# Swapping side chains on a minibinder for a nucleotidyl transferase domain

The surface this binder covers is a helical stretch rich in phenylalanine, bordered by charged side chains, a short strand and nearby loops. It belongs to a polymerase nucleotidyl transferase domain-containing protein from Pseudomonadota. The 72-residue minibinder meets it with its second and third helices.

Target sequence: MKKSAADLLNAHLATISEACERFDVQTLGLFGSGATGSFEPGSSDLDFLVTFKPEAARRAFDNFFGLSERLEEILGRKVDLVTAQSIRNPYLRREVEQSLVPVYAANTTEVVG

Starting binder: MDERRAEERERRRLEALKARIEAIIRRLERAALFDRQYRRAQRFLLPAFEDDSLDAEGLAEILESFERRFLP

Modelled complex:
């Protein structure tokens, strides 16, 4: 069976989590071709939906690109980050809603708890 | 200092910062060499440009971060 994006992420979860903590990430989720099984190792970009902790808003630009660069280093391929505020395209919004796979969540208030 | 003068100073600073952001957005749209970087930066910068409630300090931090990252 070919490697999937999920397998790649699972091999690096600890390092990804460290990066998310470093860059003030609240949540990180995979969507698009990586989440839907259309992933081609070596050529496919990985698409992530990210939210950052609200107290880090003044560092948001550095966090956005810093996280992107770190994830590319960890995963060995190009990464596209998308924030909720940047989703202006209804086709992108639908793709995210239909394919989102959670990868990281900060240890913060949860609705159930 | 008069509240009116403080408000005018903040308004002028916001206008200047938004004009700089608009110029950066236009450069990114035109630069085929940076097409991927244009889309990543545009996804981030455009909401800030369109947000009338964002203060000058926040915009300045965003601009400084952009310049530091893309104009080393």
């Amino acid at each position: 069976m070919k490697k999937s994006a999920a397998d790649l992420l699972n091999a690096h979860l600890a390092t990804i989590s460290e990066a998310c903590e470093r860059f003030d990430v609240q949540t990180l989720g995979l969507f698009g071709s990586g989440a839907t099984g259309s992933f081609e190792p070596g050529s496919s970009d990985l698409d992530f939906l990210v939210t950052f902790k609200p107290e880090a808003a003044r560092r948001a630009f550095d966090n956005f690109f810093g996280l992107s660069e770190r994830l590319e280093e960890i995963l060995g391929r190009k990464v596209d980050l998308v924030t909720a505020q940047s989703i202006r395209n209804p086709y992108l919004r639908r793709e995210v809603e239909q394919s989102l796979v959670p990868v990281y969540a900060a240890n913060t208030t949860e609705v159930v708890g | 200092m008069d509240e009116r003068r403080a408000e005018e100073r903040e308004r002028r600073r916001l206008e200047a910062l938004k004009a700089r952001i608009e110029a950066i957005i236009r450069r990114l749209e035109r630069a085929a060499l940076f097409d991927r970087q244009y889309r990543r930066a545009q996804r981030f910068l455009l909401p800030a440009f369109e947000d009338d409630s964002l203060d000058a300090e926040g915009l300045a931090e965003i601009l400084e971060s952009f310049e530091r990252r893309f104009l080393p």

All structures and binding outcomes here are computational estimates, and none has been measured. Each mutant is built from and compared with the working design, meaning the best binder so far.

## 1. Positions 69 and 70

Swapping arginine 69 to glutamate and phenylalanine 70 to histidine is predicted to be damaging. Both original side chains lie against the target's Phe61 and Phe65, and Arg69 forms a salt bridge with the target's Glu69. The mutant cannot be placed reliably. Facing one acid with another while making a ring more polar plausibly hurts, though the two effects are not separated.

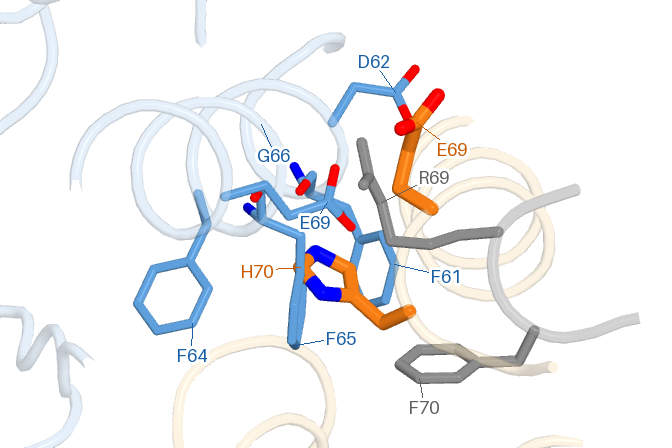
Arginine 69 to glutamate and phenylalanine 70 to histidine, overlaid on the earlier pose, with old side chains gray, new ones orange and target residues, including Phe61, Phe65 and Glu69, blue. Dashes in these pictures mark polar contacts in a single prediction; some don't hold up in repeat predictions, and the text doesn't count them.

## 2. Position 36

With arginine 36 to threonine, predicted binding is weaker. The arginine rests against the target's Lys78 despite their shared positive charge, and without it the model finds no dependable binding position. Its reach may matter more than that repulsion.

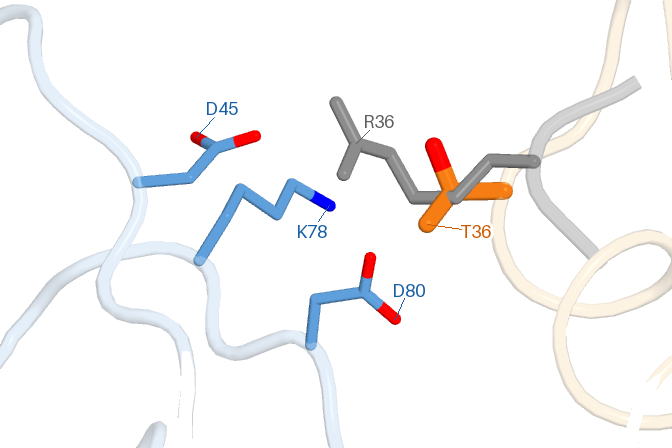
Arginine 36 to threonine, with the target's Asp45, Lys78 and Asp80.

## 3. Positions 40 and 65

The modelled interface deteriorates with arginine 40 to histidine and serine 65 to arginine. The binder's Arg40 touches the target's Phe65 and hydrogen-bonds to its Ser68, while the binder's Ser65 sits against the target's Phe61 and hydrogen-bonds to its Asp62. The mutant's placement is uncertain. Histidine may be too short, or arginine too bulky.

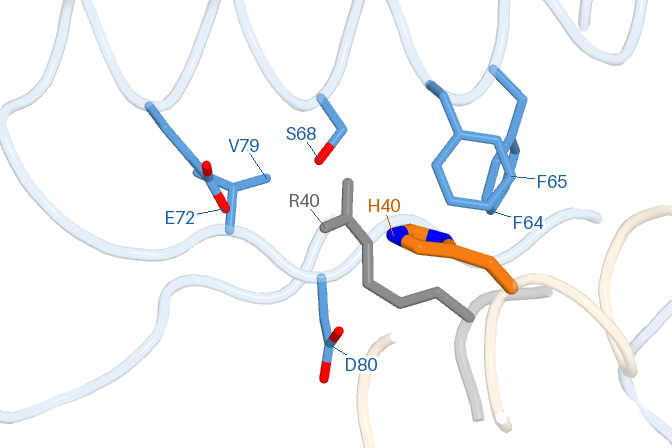
Arginine 40 to histidine, overlaid on the earlier pose, near the target's Phe65, Ser68 and Glu72.

## 4. Positions 40 and 57

Arginine 40 to glutamine, together with glutamate 57 to arginine, gives weaker predicted binding. The first swap shortens and neutralizes the side chain beside the target's Phe65 and Ser68. The second replaces a salt bridge partner of the target's Arg58 with a like charge. Either could explain why no trustworthy binding mode emerges.

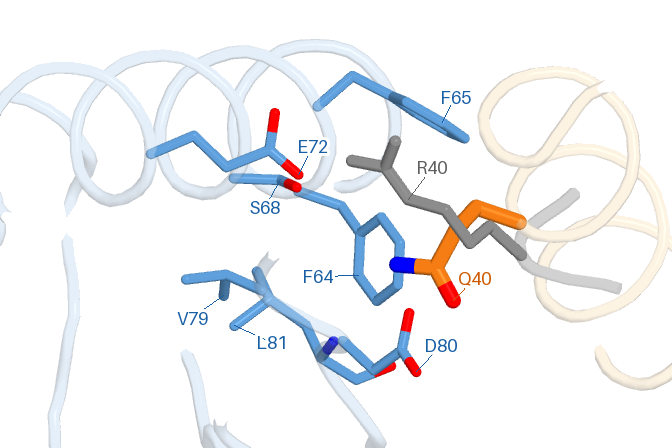
Arginine 40 to glutamine, with the target's Phe65, Ser68 and Glu72.

## 5. Position 43

Changing arginine 43 to isoleucine is predicted to be damaging. The arginine only grazes the target's Asp80, Leu81, Val82 and Ser86, yet the mutant no longer docks convincingly. Such light contacts explain little, though a positive charge near that aspartate may be useful.

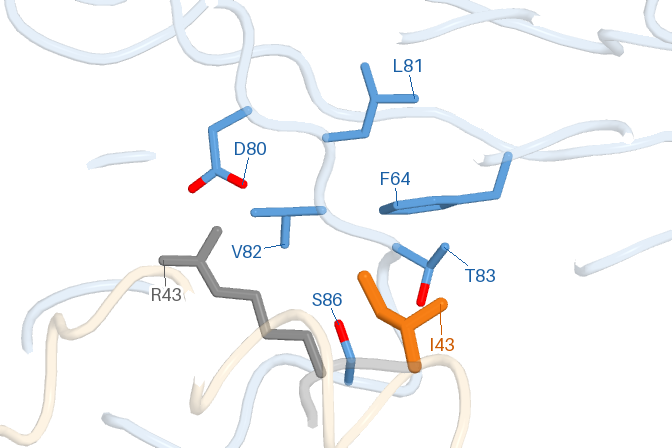
Arginine 43 to isoleucine, with the target's Asp80, Leu81, Val82 and Ser86.

## 6. Position 47

With proline 47 to glycine, the modelled interface improves greatly. Proline presses against the target's Gln85 and Ser86, whereas glycine just brushes them and Thr83. Elsewhere, the binder's Gln37 gains contact with the target's Phe65 and a hydrogen bond to its Glu69. The binder's Arg40 now leans on the target's Ser68 instead of hydrogen-bonding to it. The binder's Leu45 leaves the target's Phe61, and its Ser65 loses the bond to the target's Asp62.

Removing a rigid ring from the second helix may let the binder settle differently. This mutant becomes the working design.

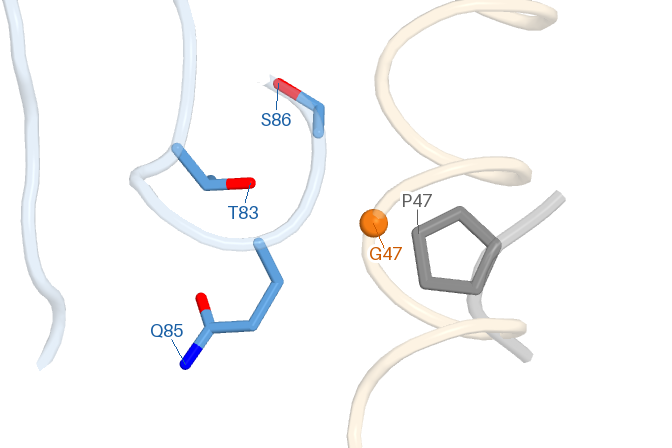
Proline 47 to glycine, with the target's Thr83, Gln85 and Ser86.

## 7. Positions 55 and 58

Aspartate 55 to threonine plus glycine 58 to alanine makes predicted binding much stronger. Loop position 55 makes no lasting contact with the target before or after, but the new alanine nestles against the target's Ala57 and Arg58, which glycine does not. The binder's Arg40 also reaches the target's Phe64, while its Gln37 slips off the target's Phe65.

Alanine may fill a small gap and steady the third helix, although the threonine could contribute too. Both swaps are carried forward.

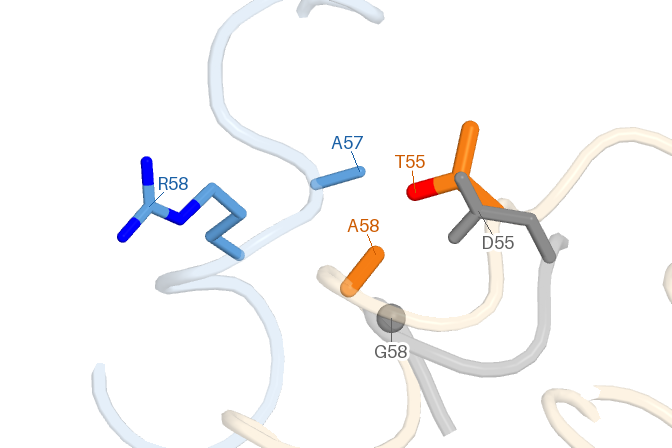
Glycine 58 to alanine and aspartate 55 to threonine, with the target's Ala57 and Arg58.

## 8. Positions 40 and 54

Swapping arginine 40 to glutamine and leucine 54 to isoleucine is predicted to be severely damaging. In the working design, Arg40 runs along the target's Phe64, Phe65 and Ser68, forms a salt bridge with its Glu72 and hydrogen-bonds to its Val79 backbone. Glutamine keeps only the Phe65 contact. Isoleucine loses leucine's faint touch on the target's Ala57, and the binder's Arg43 loses a salt bridge to the target's Asp80. Arginine's length and charge look valuable, but the loop swap may share the blame.

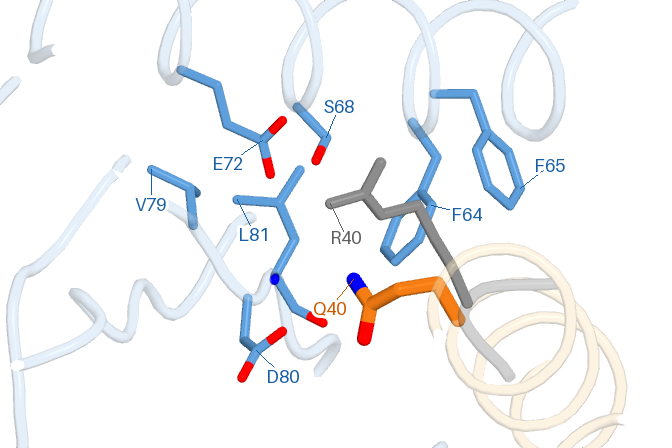
Arginine 40 to glutamine, with the target's Phe64, Phe65, Ser68, Glu72 and Val79.

## 9. Position 57

Glutamate 57 to aspartate is predicted to be tolerated, with essentially no change. The glutamate by now only skims the target's Arg58, while the shorter aspartate sits against it and forms a salt bridge. That pairing brings no evident gain, perhaps because water competes for exposed charges. The working design keeps glutamate.

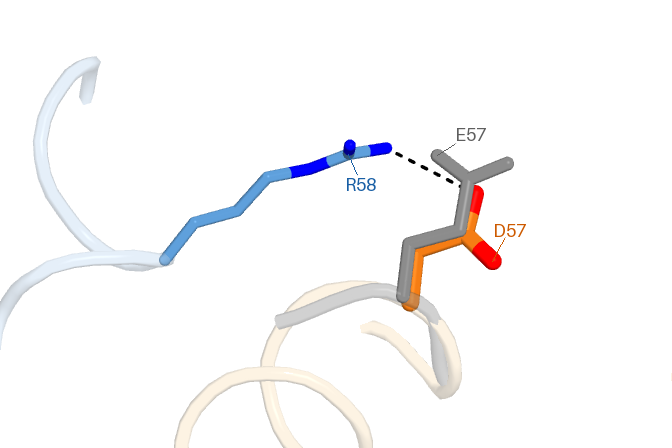
Glutamate 57 to aspartate, with the target's Arg58.

## 10. Position 54

With leucine 54 to glutamine, the modelled interface deteriorates sharply. Only a glancing contact with the target's Ala57 disappears, too little to explain the result. Leucine's particular shape may support the loop between the binding helices, which would also fit the poor showing of the mutant carrying isoleucine here.

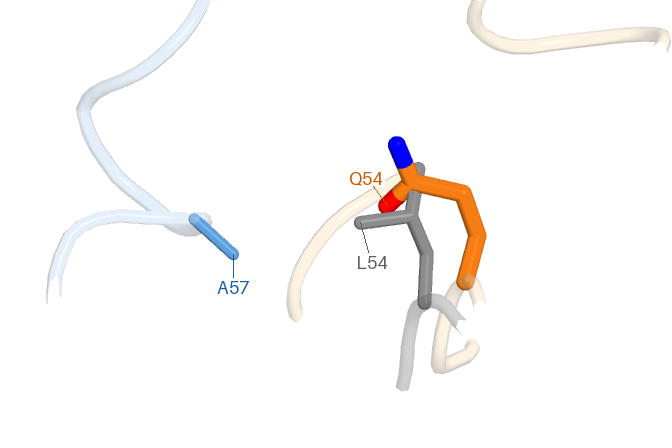
Leucine 54 to glutamine, with the target's Ala57.

## 11. Positions 36 and 46

Predicted binding is weaker with arginine 36 to alanine and leucine 46 to aspartate. Alanine gives up the contact with the target's Lys78. Aspartate turns a light touch on the target's Ser86 and Arg88 into a salt bridge with the latter, yet the pair still falls behind. The earlier threonine result makes the lost arginine a reasonable suspect.

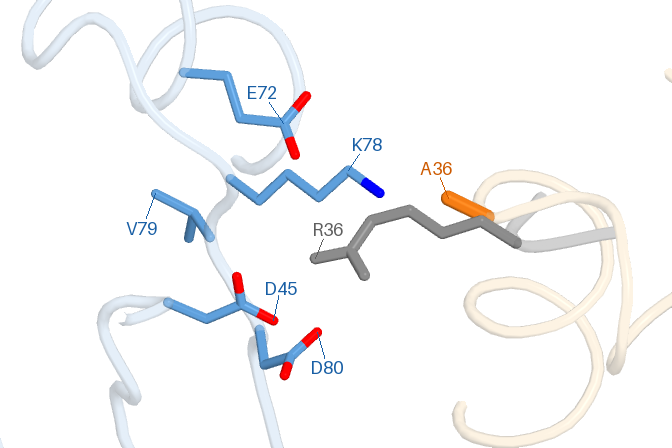
Arginine 36 to alanine, with the target's Asp45, Glu72, Lys78 and Asp80.

## 12. Positions 69 and 70

Arginine 69 to valine with phenylalanine 70 to leucine makes predicted binding far weaker. Both new side chains still touch the target's Phe61, and valine meets its Asp62, but neither reaches its Phe65 and the salt bridge to its Glu69 is gone. The binder's Ala41, Ala58 and Ile62 also lose contacts, while new ones form elsewhere. Hydrophobic character alone seems insufficient to cover the target's rings.

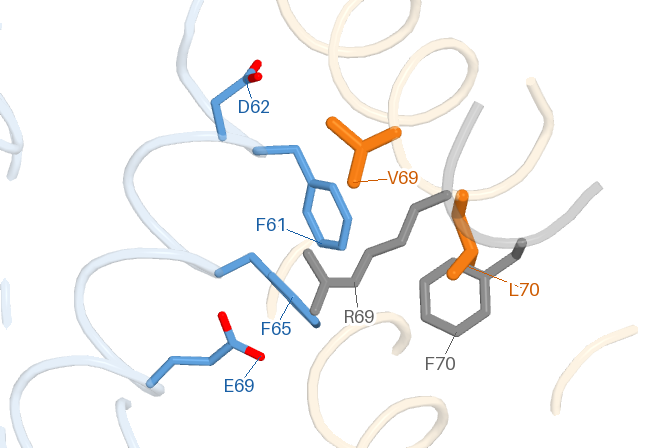
Arginine 69 to valine and phenylalanine 70 to leucine, with the target's Phe61, Asp62, Phe65 and Glu69.

## 13. Positions 43 and 44

The combination of arginine 43 to glutamate and phenylalanine 44 to leucine is predicted to be damaging. Glutamate forfeits the salt bridge to the target's Asp80 and only grazes its Ser86. Leucine keeps phenylalanine's contacts with the target's Phe61 and Phe64 but misses its Ala60. The binder's Arg40 switches from the target's Glu72 to Asp80. The charge reversal, the smaller side chain or both could be responsible.

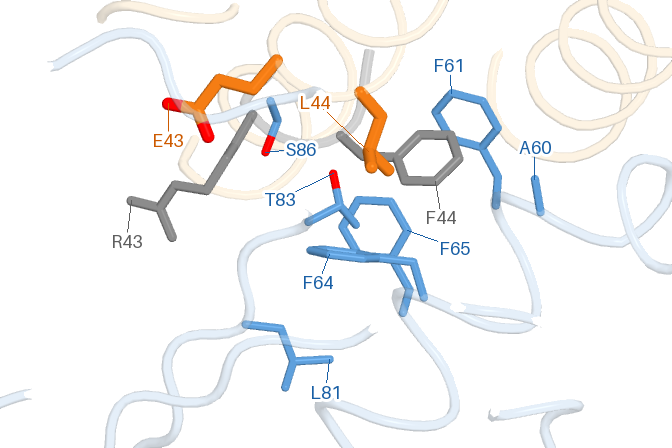
Phenylalanine 44 to leucine and arginine 43 to glutamate, with the target's Ala60, Phe61, Phe64 and Ser86.

## 14. Positions 36 and 69

The modelled interface deteriorates markedly with arginine 36 to leucine and arginine 69 to methionine. Leucine still touches the target's Lys78, without the charge repulsion. Methionine still covers the target's Phe61 and Phe65 and adds Asp62, but cannot form the salt bridge to its Glu69. Other contacts shift, with the binder's Ala41 and Ala58 again losing partners. Since the swapped positions keep their packing, the charged tips probably matter at one or both.

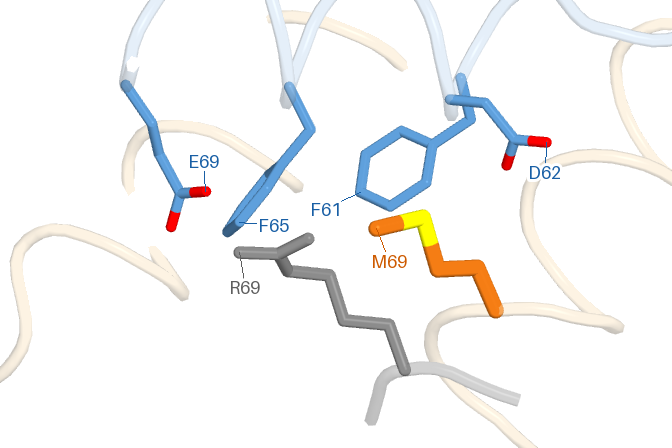
Arginine 69 to methionine, with the target's Phe61, Asp62, Phe65 and Glu69.

## 15. Positions 63 and 67

Swapping leucine 63 to isoleucine and glutamate 67 to arginine is predicted to be advantageous. Neither third-helix position makes sustained contact with the target before or after, but the binder's Leu45 returns to the target's Phe61. The effect is presumably indirect, perhaps through helix packing or overall charge, and cannot be assigned to either swap. Both join the working design.

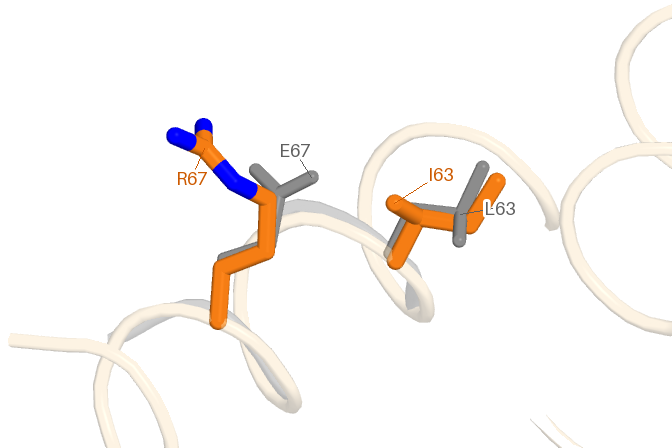
Leucine 63 to isoleucine and glutamate 67 to arginine, with no target residue near enough to draw.

## 16. Positions 36 and 43

With arginine 36 to valine and arginine 43 to proline, predicted binding is much weaker. In the working design, Arg36 now forms salt bridges with the target's Asp45, Glu72 and Asp80 and hydrogen-bonds to its Val79 backbone. The binder's Arg43 also pairs with Asp80 and rests on the target's Val82. The mutant has no reliable placement. Neither replacement can pair with acids, and proline may also distort the helix.

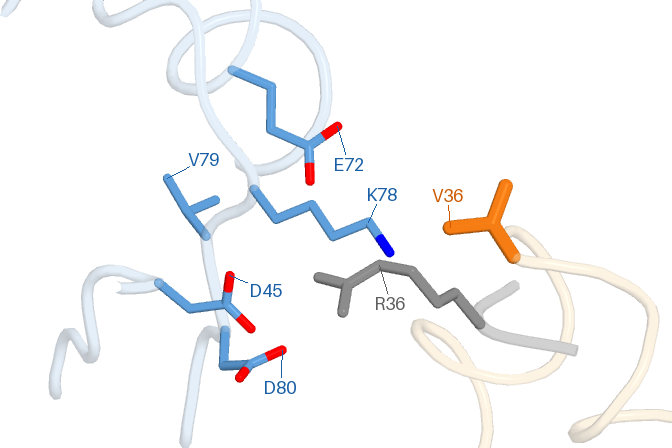
Arginine 36 to valine, with the target's Asp45, Glu72, Val79 and Asp80.

## What this target wants from a binder

The best design overall is mutant 15, which carries Gly47, Thr55, Ala58, Ile63 and Arg67. Its interface is modelled with confidence, and its predicted binding is much stronger than that of the starting binder.

Final binder: MDERRAEERERRRLEALKARIEAIIRRLERAALFDRQYRRAQRFLLGAFEDDSLTAEALAEIIESFRRRFLP

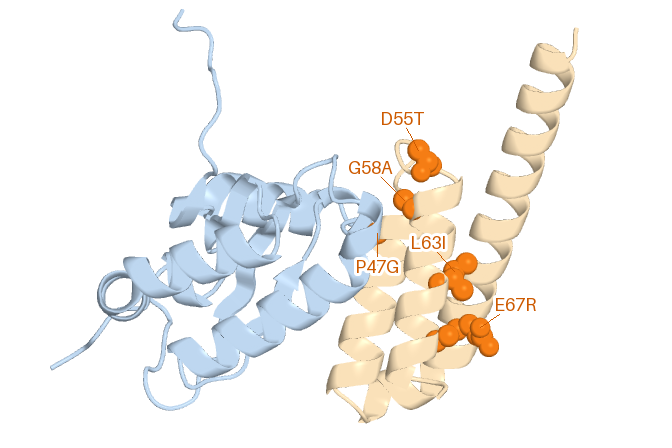
The final complex, with the target pale blue, the binder pale orange and side chains that differ from the start as orange spheres.

The predictions favor broad cover over the target's Phe61, Phe64 and Phe65. The binder supplies it with phenylalanines at 44, 66 and 70, helped by Ala41, Leu45 and Ile62. Around that core, they favor long, positive side chains: arginines at binder positions 36, 40 and 43 for the target's acidic patch of Asp45, Glu72 and Asp80, and at 69 for its Glu69. Much of this evidence comes from paired swaps, so individual contributions remain uncertain.

At the edges, the models prefer glycine to proline at binder position 47, leucine at 54, and alanine at 58 in company with Thr55. Either acid suits 57, and Ile63 with Arg67 appears to help indirectly. The predictions argue against shortening, neutralizing or reversing those interface arginines, against shrinking Phe44 or Phe70, and against assuming that an added salt bridge is a gain or a lightly touching residue is expendable.